User: The target is a DUF721 domain-containing protein from Chitinophagaceae.

Target sequence: MNSEMNMGEAMQAFLNKSKLKKGIQAQQLTEVWENMMGKTVARYTEKLQLVNHTLFISTHVAPLRHELMYQRETIMQRVNEILGADTVKEVVIR

Starting nanobody, numbered sequentially along the chain: QVQLVESGGGLVQPGGSLRLSCAASGFTFSDHYMSWVRQAPGEGFEWVSSIYVNGGKYDGDSAKGRFTTSRDDAKNTLYLQMSNLQPEDTGVYYCATWVIDSSGGLKPSWGQGTQVTVSS

Structure prediction before any mutation:
């Protein structure tokens, strides 16, 4: 009848309804980014922010922005592998 | 001090293969995203491929289907296996990464490059 899957669904629904999900998702973004790019690049990434399916990646290092522009599609795919399909639909490098 | 040393370039005929190597030192290689870039004579730099810390890869348009990037973290070495080479692949190939300089700023670092020449 009701099972651990139903408990898991209830926990996920709670996280989705609360501002707590924004904090957990931000932590997951930071971990994914560091695991992709390494600690050095991650340290010089000023902001990672997911807003309405758009992932914003901000850095003050212009040559790094130019390099990341080529990788936007790959970045989207890798983040969605961790956070779930269709979580990110666009990547913007600032 | 950070050092990147590319090797394995040479003269090959169209359709040929080469394996490039990049020996890295002066930083924790396993913590660094690594890239291959190239420059043809008289042209700007073209980004060839990258390999992420956790093994994912990005291949530029010129590399898709023909080149395979890999890394051996135990040997601090980045590789580029190139196949079906064509004259337009001629150029100097560099491995590159991002490092923190003495002022605390993030900047790219690359080696001297290795020449690849594809000619009949």
């Amino acid at each position: 009848m009701n099972s651990e899957m139903n408990m898991g669904e209830a926990m996920q629904a709670f996280l989705n309804k609360s501002k707590l999900k924004k904090g957990i998702q931000a932590q997951q973004l930071t971990e994914v980014w560091e695991n992709m790019m390494g600690k050095t690049v991650a340290r010089y990434t000023e902001k990672l922010q997911l807003v309405n399916h758009t992932l914003f990646i901000s850095t003050h290092v212009a040559p790094l922005r130019h390099e990341l522009m080529y990788q936007r599609e790959t970045i989207m795919q890798r983040v969605n592998e961790i956070l779930g399909a269709d979580t990110v639909k666009e990547v913007v490098i600032r | 001090q950070v050092q990147l040393v590319e090797s394995g370039g040479g003269l090959v005929q169209p359709g040929g293969s080469l394996r490039l190597s990049c020996a890295a030192s002066g930083f924790t290689f396993s913590d660094h995203y690594m890239s291959w870039v190239r420059q043809a004579p008289g042209e700007g730099f073209e980004w060839v491929s990258s390999i992420y810390v956790n093994g994912g890869k990005y291949d530029g348009d010129s590399a898709k289907g023909r080149f395979t990037t890999s890394r051996d973290d135990a040997k601090n070495t980045l590789y580029l296996q190139m196949s079906n080479l064509q004259p337009e692949d001629t150029g100097v190939y560099y491995c590159a990464t991002w490092v923190i300089d003495s002022s605390g700023g993030l900047k790219p670092s690359w080696g001297q490059g290795t020449q690849v020449t594809v000619s009949s």

Model: Every structure and binding outcome here comes from computation, and nothing is measured.

User: The first trial makes S50G and V53Q in the binder's CDR2 and I100A in CDR3. What happens?

Model: The variant comes out behind in the prediction. Neither it nor the starting design has a reliable placement on the target, so contacts cannot explain the difference.

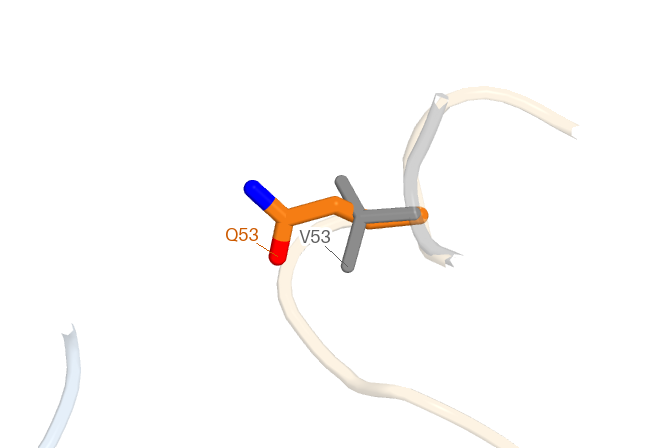
V53Q, with the old side chain gray and the new one orange; target residues would be blue, but none is near enough to draw. Here and below, any dashes link polar atoms that lie close in one sampled model; the text goes by what most predictions agree on, which may be fewer bonds.

User: What about N54H and G56L in CDR2, with L106V in CDR3?

Model: This is inferior to the start by the score. Two loop residues grow and one shrinks, but the binding mode stays uncertain, and no single change can be blamed.

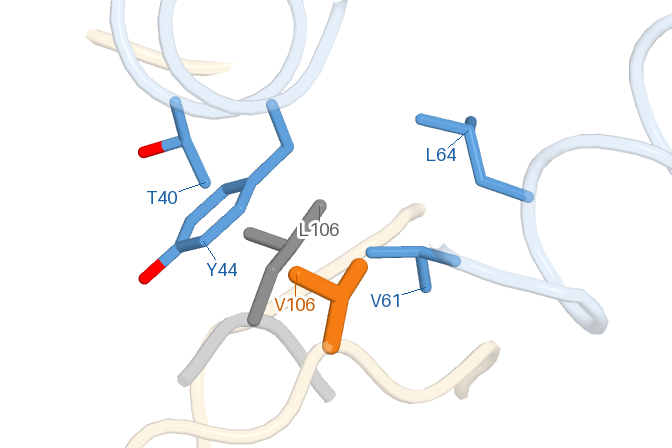
L106V with target T40, Y44, V61 and L64.

User: And W98F, G105W and L106W, all in CDR3?

Model: The modelled interaction gets weaker. The loop gains aromatic bulk overall, yet still has no dependable contacts to interpret.

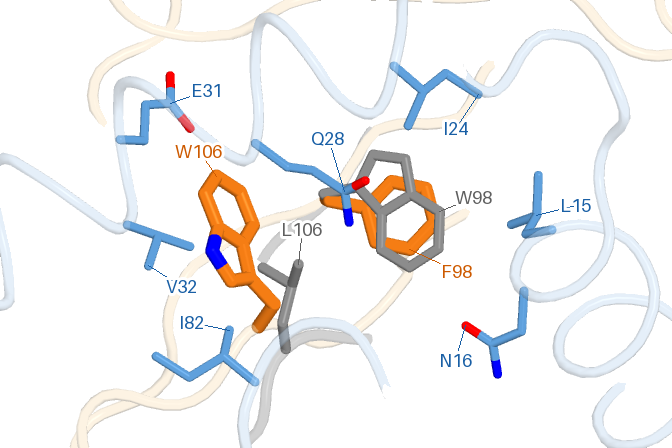
W98F and L106W with target residues including L15, I24, Q28 and V32.

User: How do Y58S in CDR2 and W98R and I100Q in CDR3 fare?

Model: They fall behind the start in the prediction. Three large, mostly hydrophobic side chains turn polar or charged, and the placement remains unresolved.

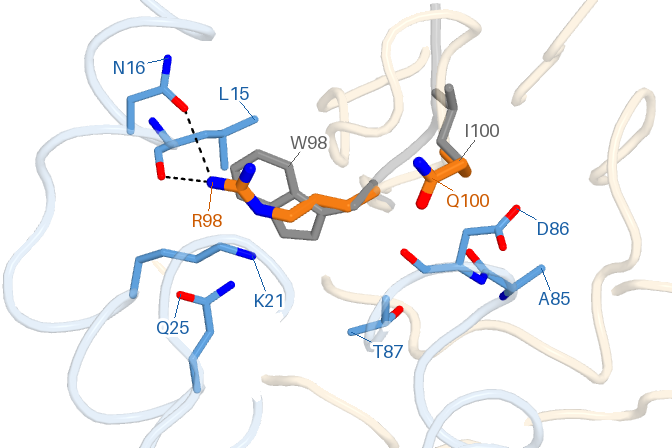
W98R and I100Q with target residues including L15, K21, Q25 and D86.

User: What does I100Y do alone?

Model: It is inferior by the score. An aromatic ring replaces a branched side chain in CDR3, with no trustworthy pose to show why that hurts.

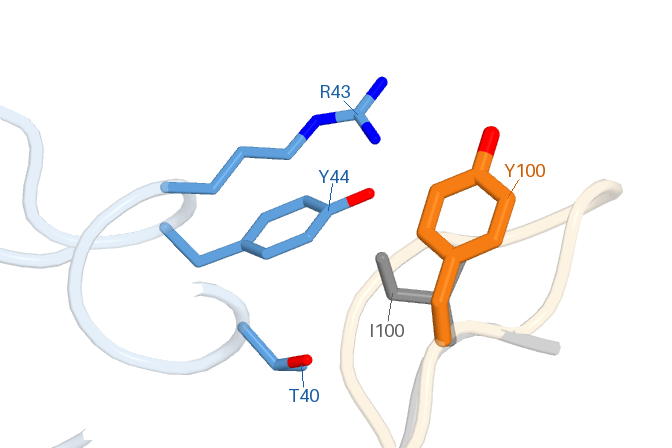
I100Y with target T40, R43 and Y44.

User: And W98Y alone?

Model: The modelled interaction gets much stronger, and this becomes the current lead. With W98 the binder has no defined pose. Y98 rests against the target's V41 and L64, and hydrogen bonds to E67 and the backbone of L64. Tyrosine probably suits this spot between helical residues because it combines a smaller ring with a hydroxyl at its tip.

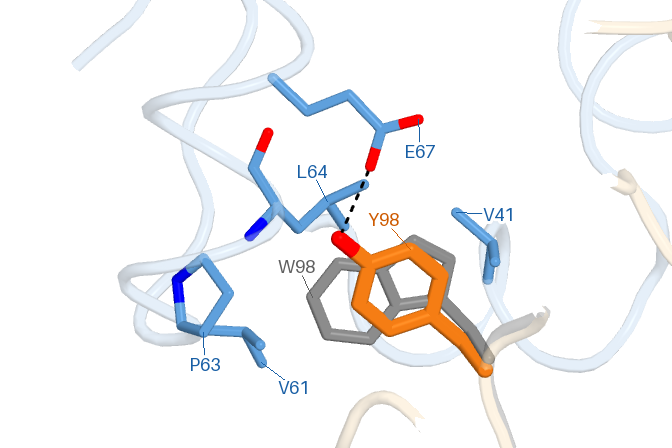
W98Y with target V41, V61, P63, L64 and E67.

User: What if the current lead takes Y98L?

Model: It drops far behind in the prediction, and the pose becomes unreliable. Leucine could offer hydrophobic surface to the target's V41 and L64, but it has no ring and cannot make the tyrosine's hydrogen bonds.

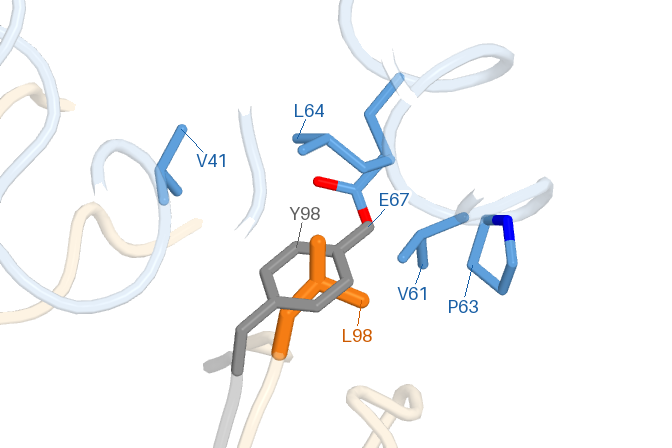
Y98L with target V41, V61, P63, L64 and E67.

User: How does L106V do on the current lead?

Model: The modelled interaction gets much weaker. The binder's L106 nestles against the target's V41, Y44 and V61, whereas the valine variant has no clear placement. Valine is a carbon shorter and may not reach far enough into this hydrophobic patch.

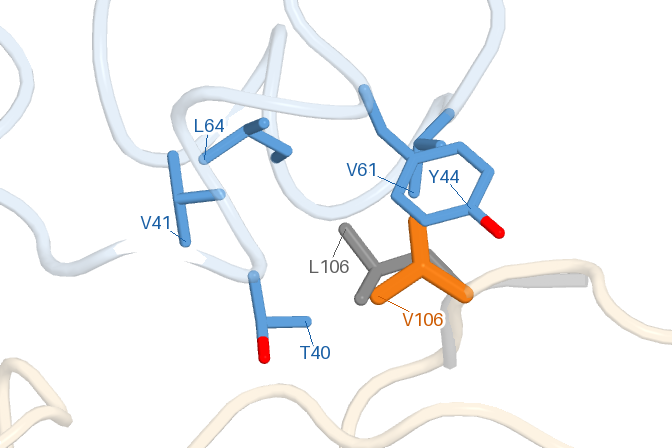
L106V with target T40, V41, Y44, V61 and L64.

User: Next are Y52N and Y58F in CDR2, together with L106F.

Model: That combination is far inferior by the score, with no settled pose. In the current lead, Y52 lies against the target's M36, M37 and T74 and hydrogen bonds to Q71. Y58 touches target Y70, Q71 and T74 and bonds to the backbone of Y70. Both lose their hydroxyls while position 106 grows bulkier, so the cause cannot be singled out.

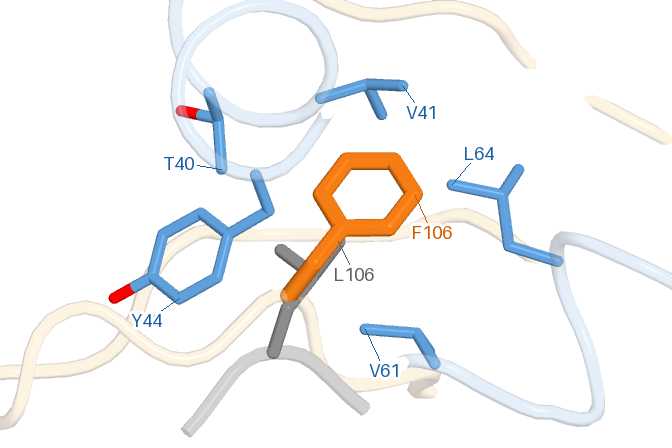
L106F with target T40, V41, Y44, V61 and L64.

User: What about Y98F?

Model: It comes out far behind in the prediction and loses the defined pose. Only the hydroxyl is removed, which suggests that the hydrogen bonds to the target's E67 and L64 backbone are what set tyrosine apart here.

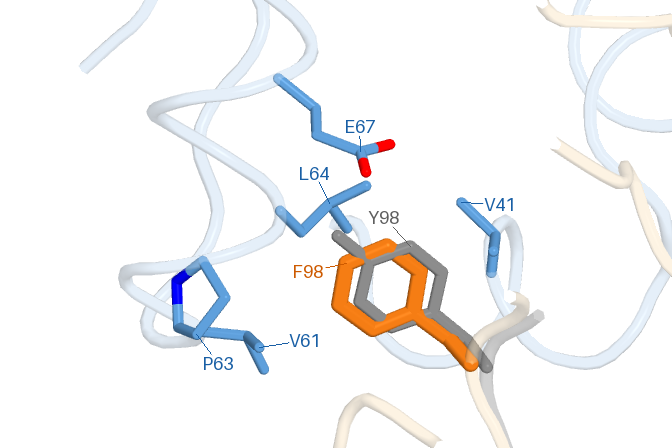
Y98F with target V41, V61, P63, L64 and E67.

User: And Y52N by itself?

Model: The modelled interaction weakens sharply, so this change alone is enough to unsettle the complex. Asparagine is probably too short to cover the target's M36 and M37 while also reaching Q71.

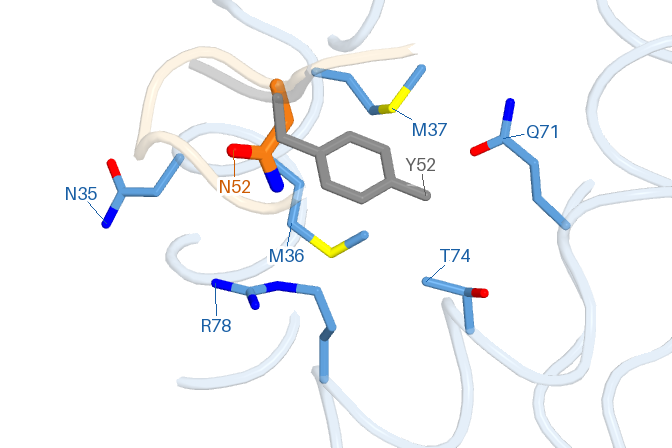
Y52N with target N35, M36, M37, Q71, T74 and R78.

User: How does Y52F compare with the current lead?

Model: It is far inferior by the score, and its placement is uncertain. The ring that meets the target's methionines remains, so the likely cost is the missing hydrogen bond to Q71.

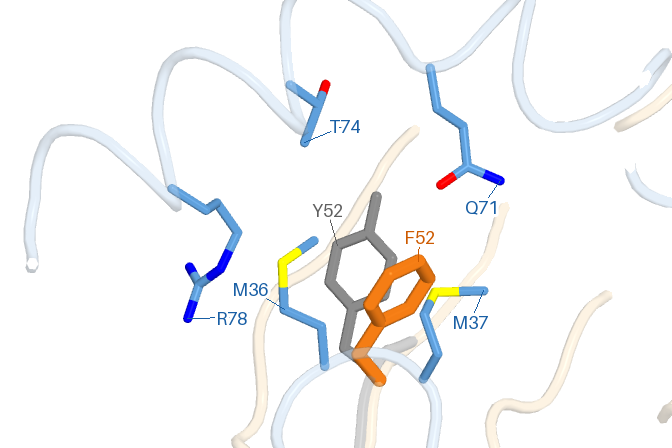
Y52F with target M36, M37, Q71, T74 and R78.

User: What happens with Y33P in CDR1, G56L and Y98W?

Model: The variant lands far behind in the prediction, without a dependable pose. In the current lead, Y33 contacts the target's M37 and hydrogen bonds to E67 and Q71, bonds that proline's side chain cannot make. G56 only grazes target R78. Y98W also restores the starting tryptophan, which could account for the loss by itself.

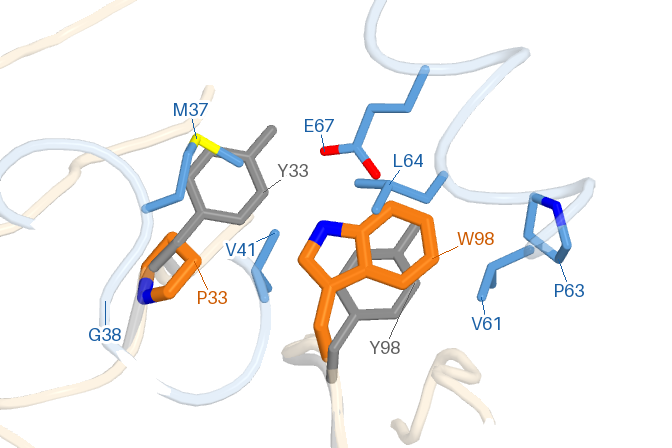
Y98W and Y33P with target residues including M37, V41, L64 and E67.

User: And Y52Q?

Model: The modelled interaction is much weaker, and the pose is no longer clear. Glutamine can hydrogen bond but lacks a broad ring to lay against target M36, M37 and T74. Taken with asparagine and phenylalanine, this suggests position 52 needs both ring and hydroxyl.

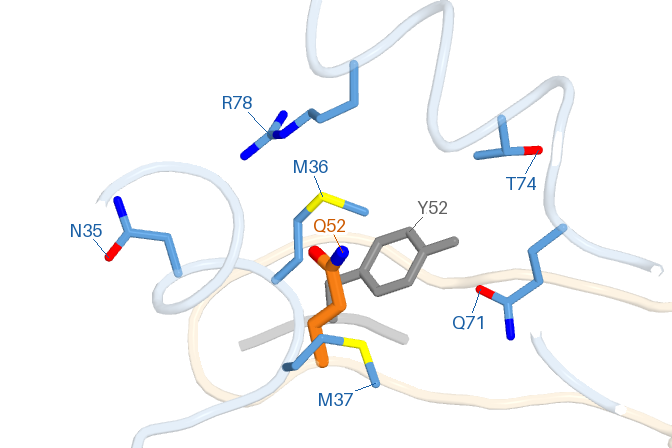
Y52Q with target N35, M36, M37, Q71, T74 and R78.

User: What does S35A in CDR1 do?

Model: It is far inferior by the score and leaves the placement in doubt. The binder's S35 hydrogen bonds to the target's E67, as Y33 and Y98 do. Alanine may leave that carboxylate short of a partner inside the interface.

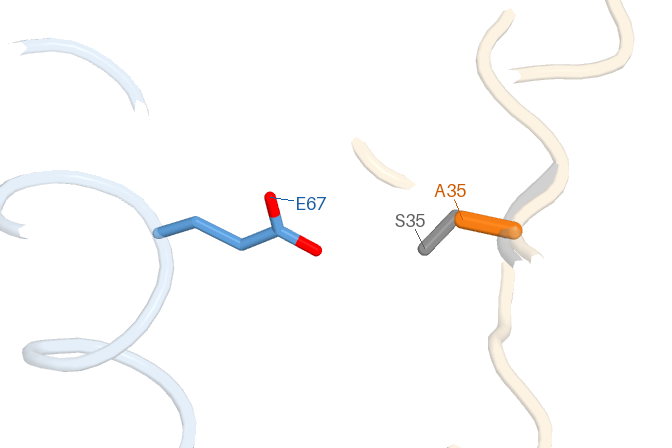
S35A with target E67.

User: How about Y52N, N54T and K57R, all in CDR2?

Model: These come out far behind in the prediction, with no reliable pose. In the current lead, N54 makes a backbone-to-backbone hydrogen bond with the target's N35 and also bonds to R78, while K57 just brushes T74. Since Y52N is so damaging alone, little can be inferred about the other two changes.

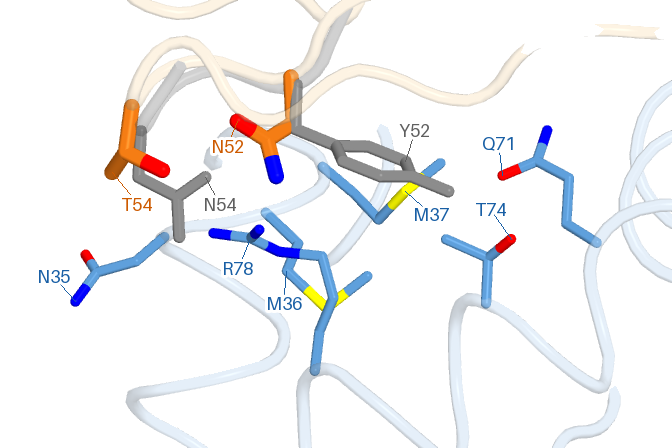
Y52N and N54T with target residues including N35, M36, Q71 and R78.

User: What about Y33K?

Model: The modelled interaction gets stronger, making this the current lead. Lysine keeps the contact with target M37 and trades the tyrosine's hydrogen bonds to E67 and Q71 for a salt bridge with E67. A positive charge plausibly suits that acidic residue.

Elsewhere, the binder's S50 picks up a hydrogen bond to Q71, the K57 backbone bonds to R78, and Y98 bonds to the backbone of P63. The binder's D31 loses its hold on target K39.

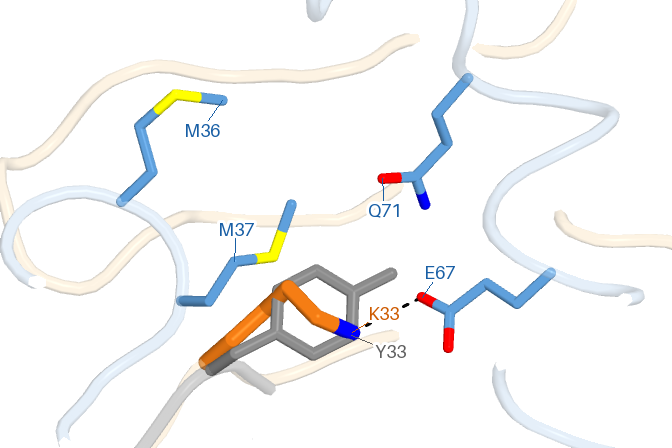
Y33K with target M36, M37, E67 and Q71.

User: From there, what do K33Y, K57T and P108R in CDR3 do?

Model: Together they are superior by the score and become the current lead. Y33 recovers its hydrogen bonds to the target's E67 and Q71. Where P108 simply leans on target P63, R108 bonds to its backbone and forms a salt bridge with E67. T57 gives up the backbone bond to R78 and only skims T74. Meanwhile, Y52 gains contact with R78, and Y98 loses touch with P63.

One reading is that R108 takes over pairing with the charge on E67, letting position 33 serve Q71 again, but no variant isolates that effect.

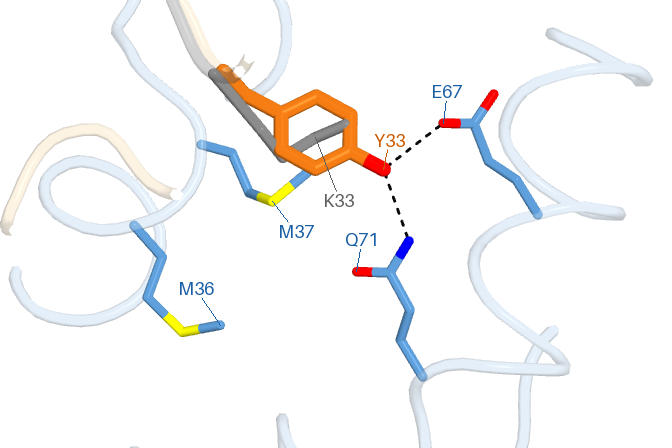
K33Y with target M36, M37, E67 and Q71.

User: And Y58A?

Model: It comes out ahead in the prediction and is kept. Y58 lies against the target's Y70 and Q71 and bonds to the Y70 backbone, while alanine retains only the Q71 contact. However, the binder's framework W47 now meets Y70, Y33 forms a backbone-to-backbone bond with M37, and S35 regains its bond to E67. Y98 loses contact with V41, and R108 its bond to the P63 backbone. Removing the ring may let the binder seat itself more favorably.

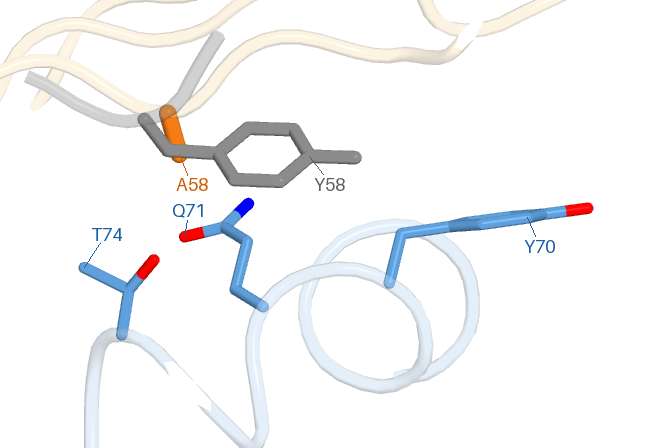
Y58A with target Y70, Q71 and T74.

User: Which design is best overall?

Model: The one carrying K57T, Y58A, W98Y and P108R. It is far ahead of the start in the prediction, and its interface is modelled with confidence.

Final sequence: QVQLVESGGGLVQPGGSLRLSCAASGFTFSDHYMSWVRQAPGEGFEWVSSIYVNGGTADGDSAKGRFTTSRDDAKNTLYLQMSNLQPEDTGVYYCATYVIDSSGGLKRSWGQGTQVTVSS

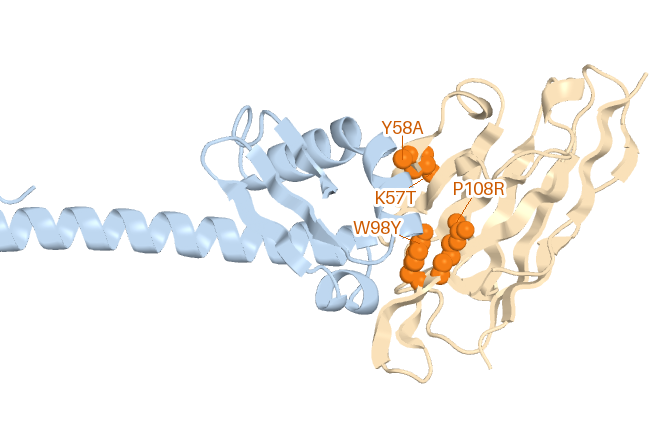
The final complex, with the target pale blue, the binder pale orange and the side chains that differ from the start as orange spheres.

User: What does this target want from a binder?

Model: The predictions favor surrounding the target's E67 with hydrogen bond donors and a positive charge, supplied here by the binder's Y33, S35, Y98 and R108. They favor tyrosine at 98 and 52, where a ring lies on hydrophobic residues and a hydroxyl reaches a polar partner: target L64 and E67 for Y98, and the M36 and M37 pair and Q71 for Y52.

Leucine at binder position 106 suits the target's V41, Y44 and V61 patch. A small residue is preferred at 58, with W47 covering target Y70. Binder positions 33, 53 and 54 add backbone bonds to the target's N35 to M37 stretch, and position 33 accepts lysine as well as tyrosine.

The predictions disfavor removing the hydroxyl at binder positions 35, 52 or 98, using a polar amide at 52, placing leucine or tryptophan at 98, and shortening L106 to valine.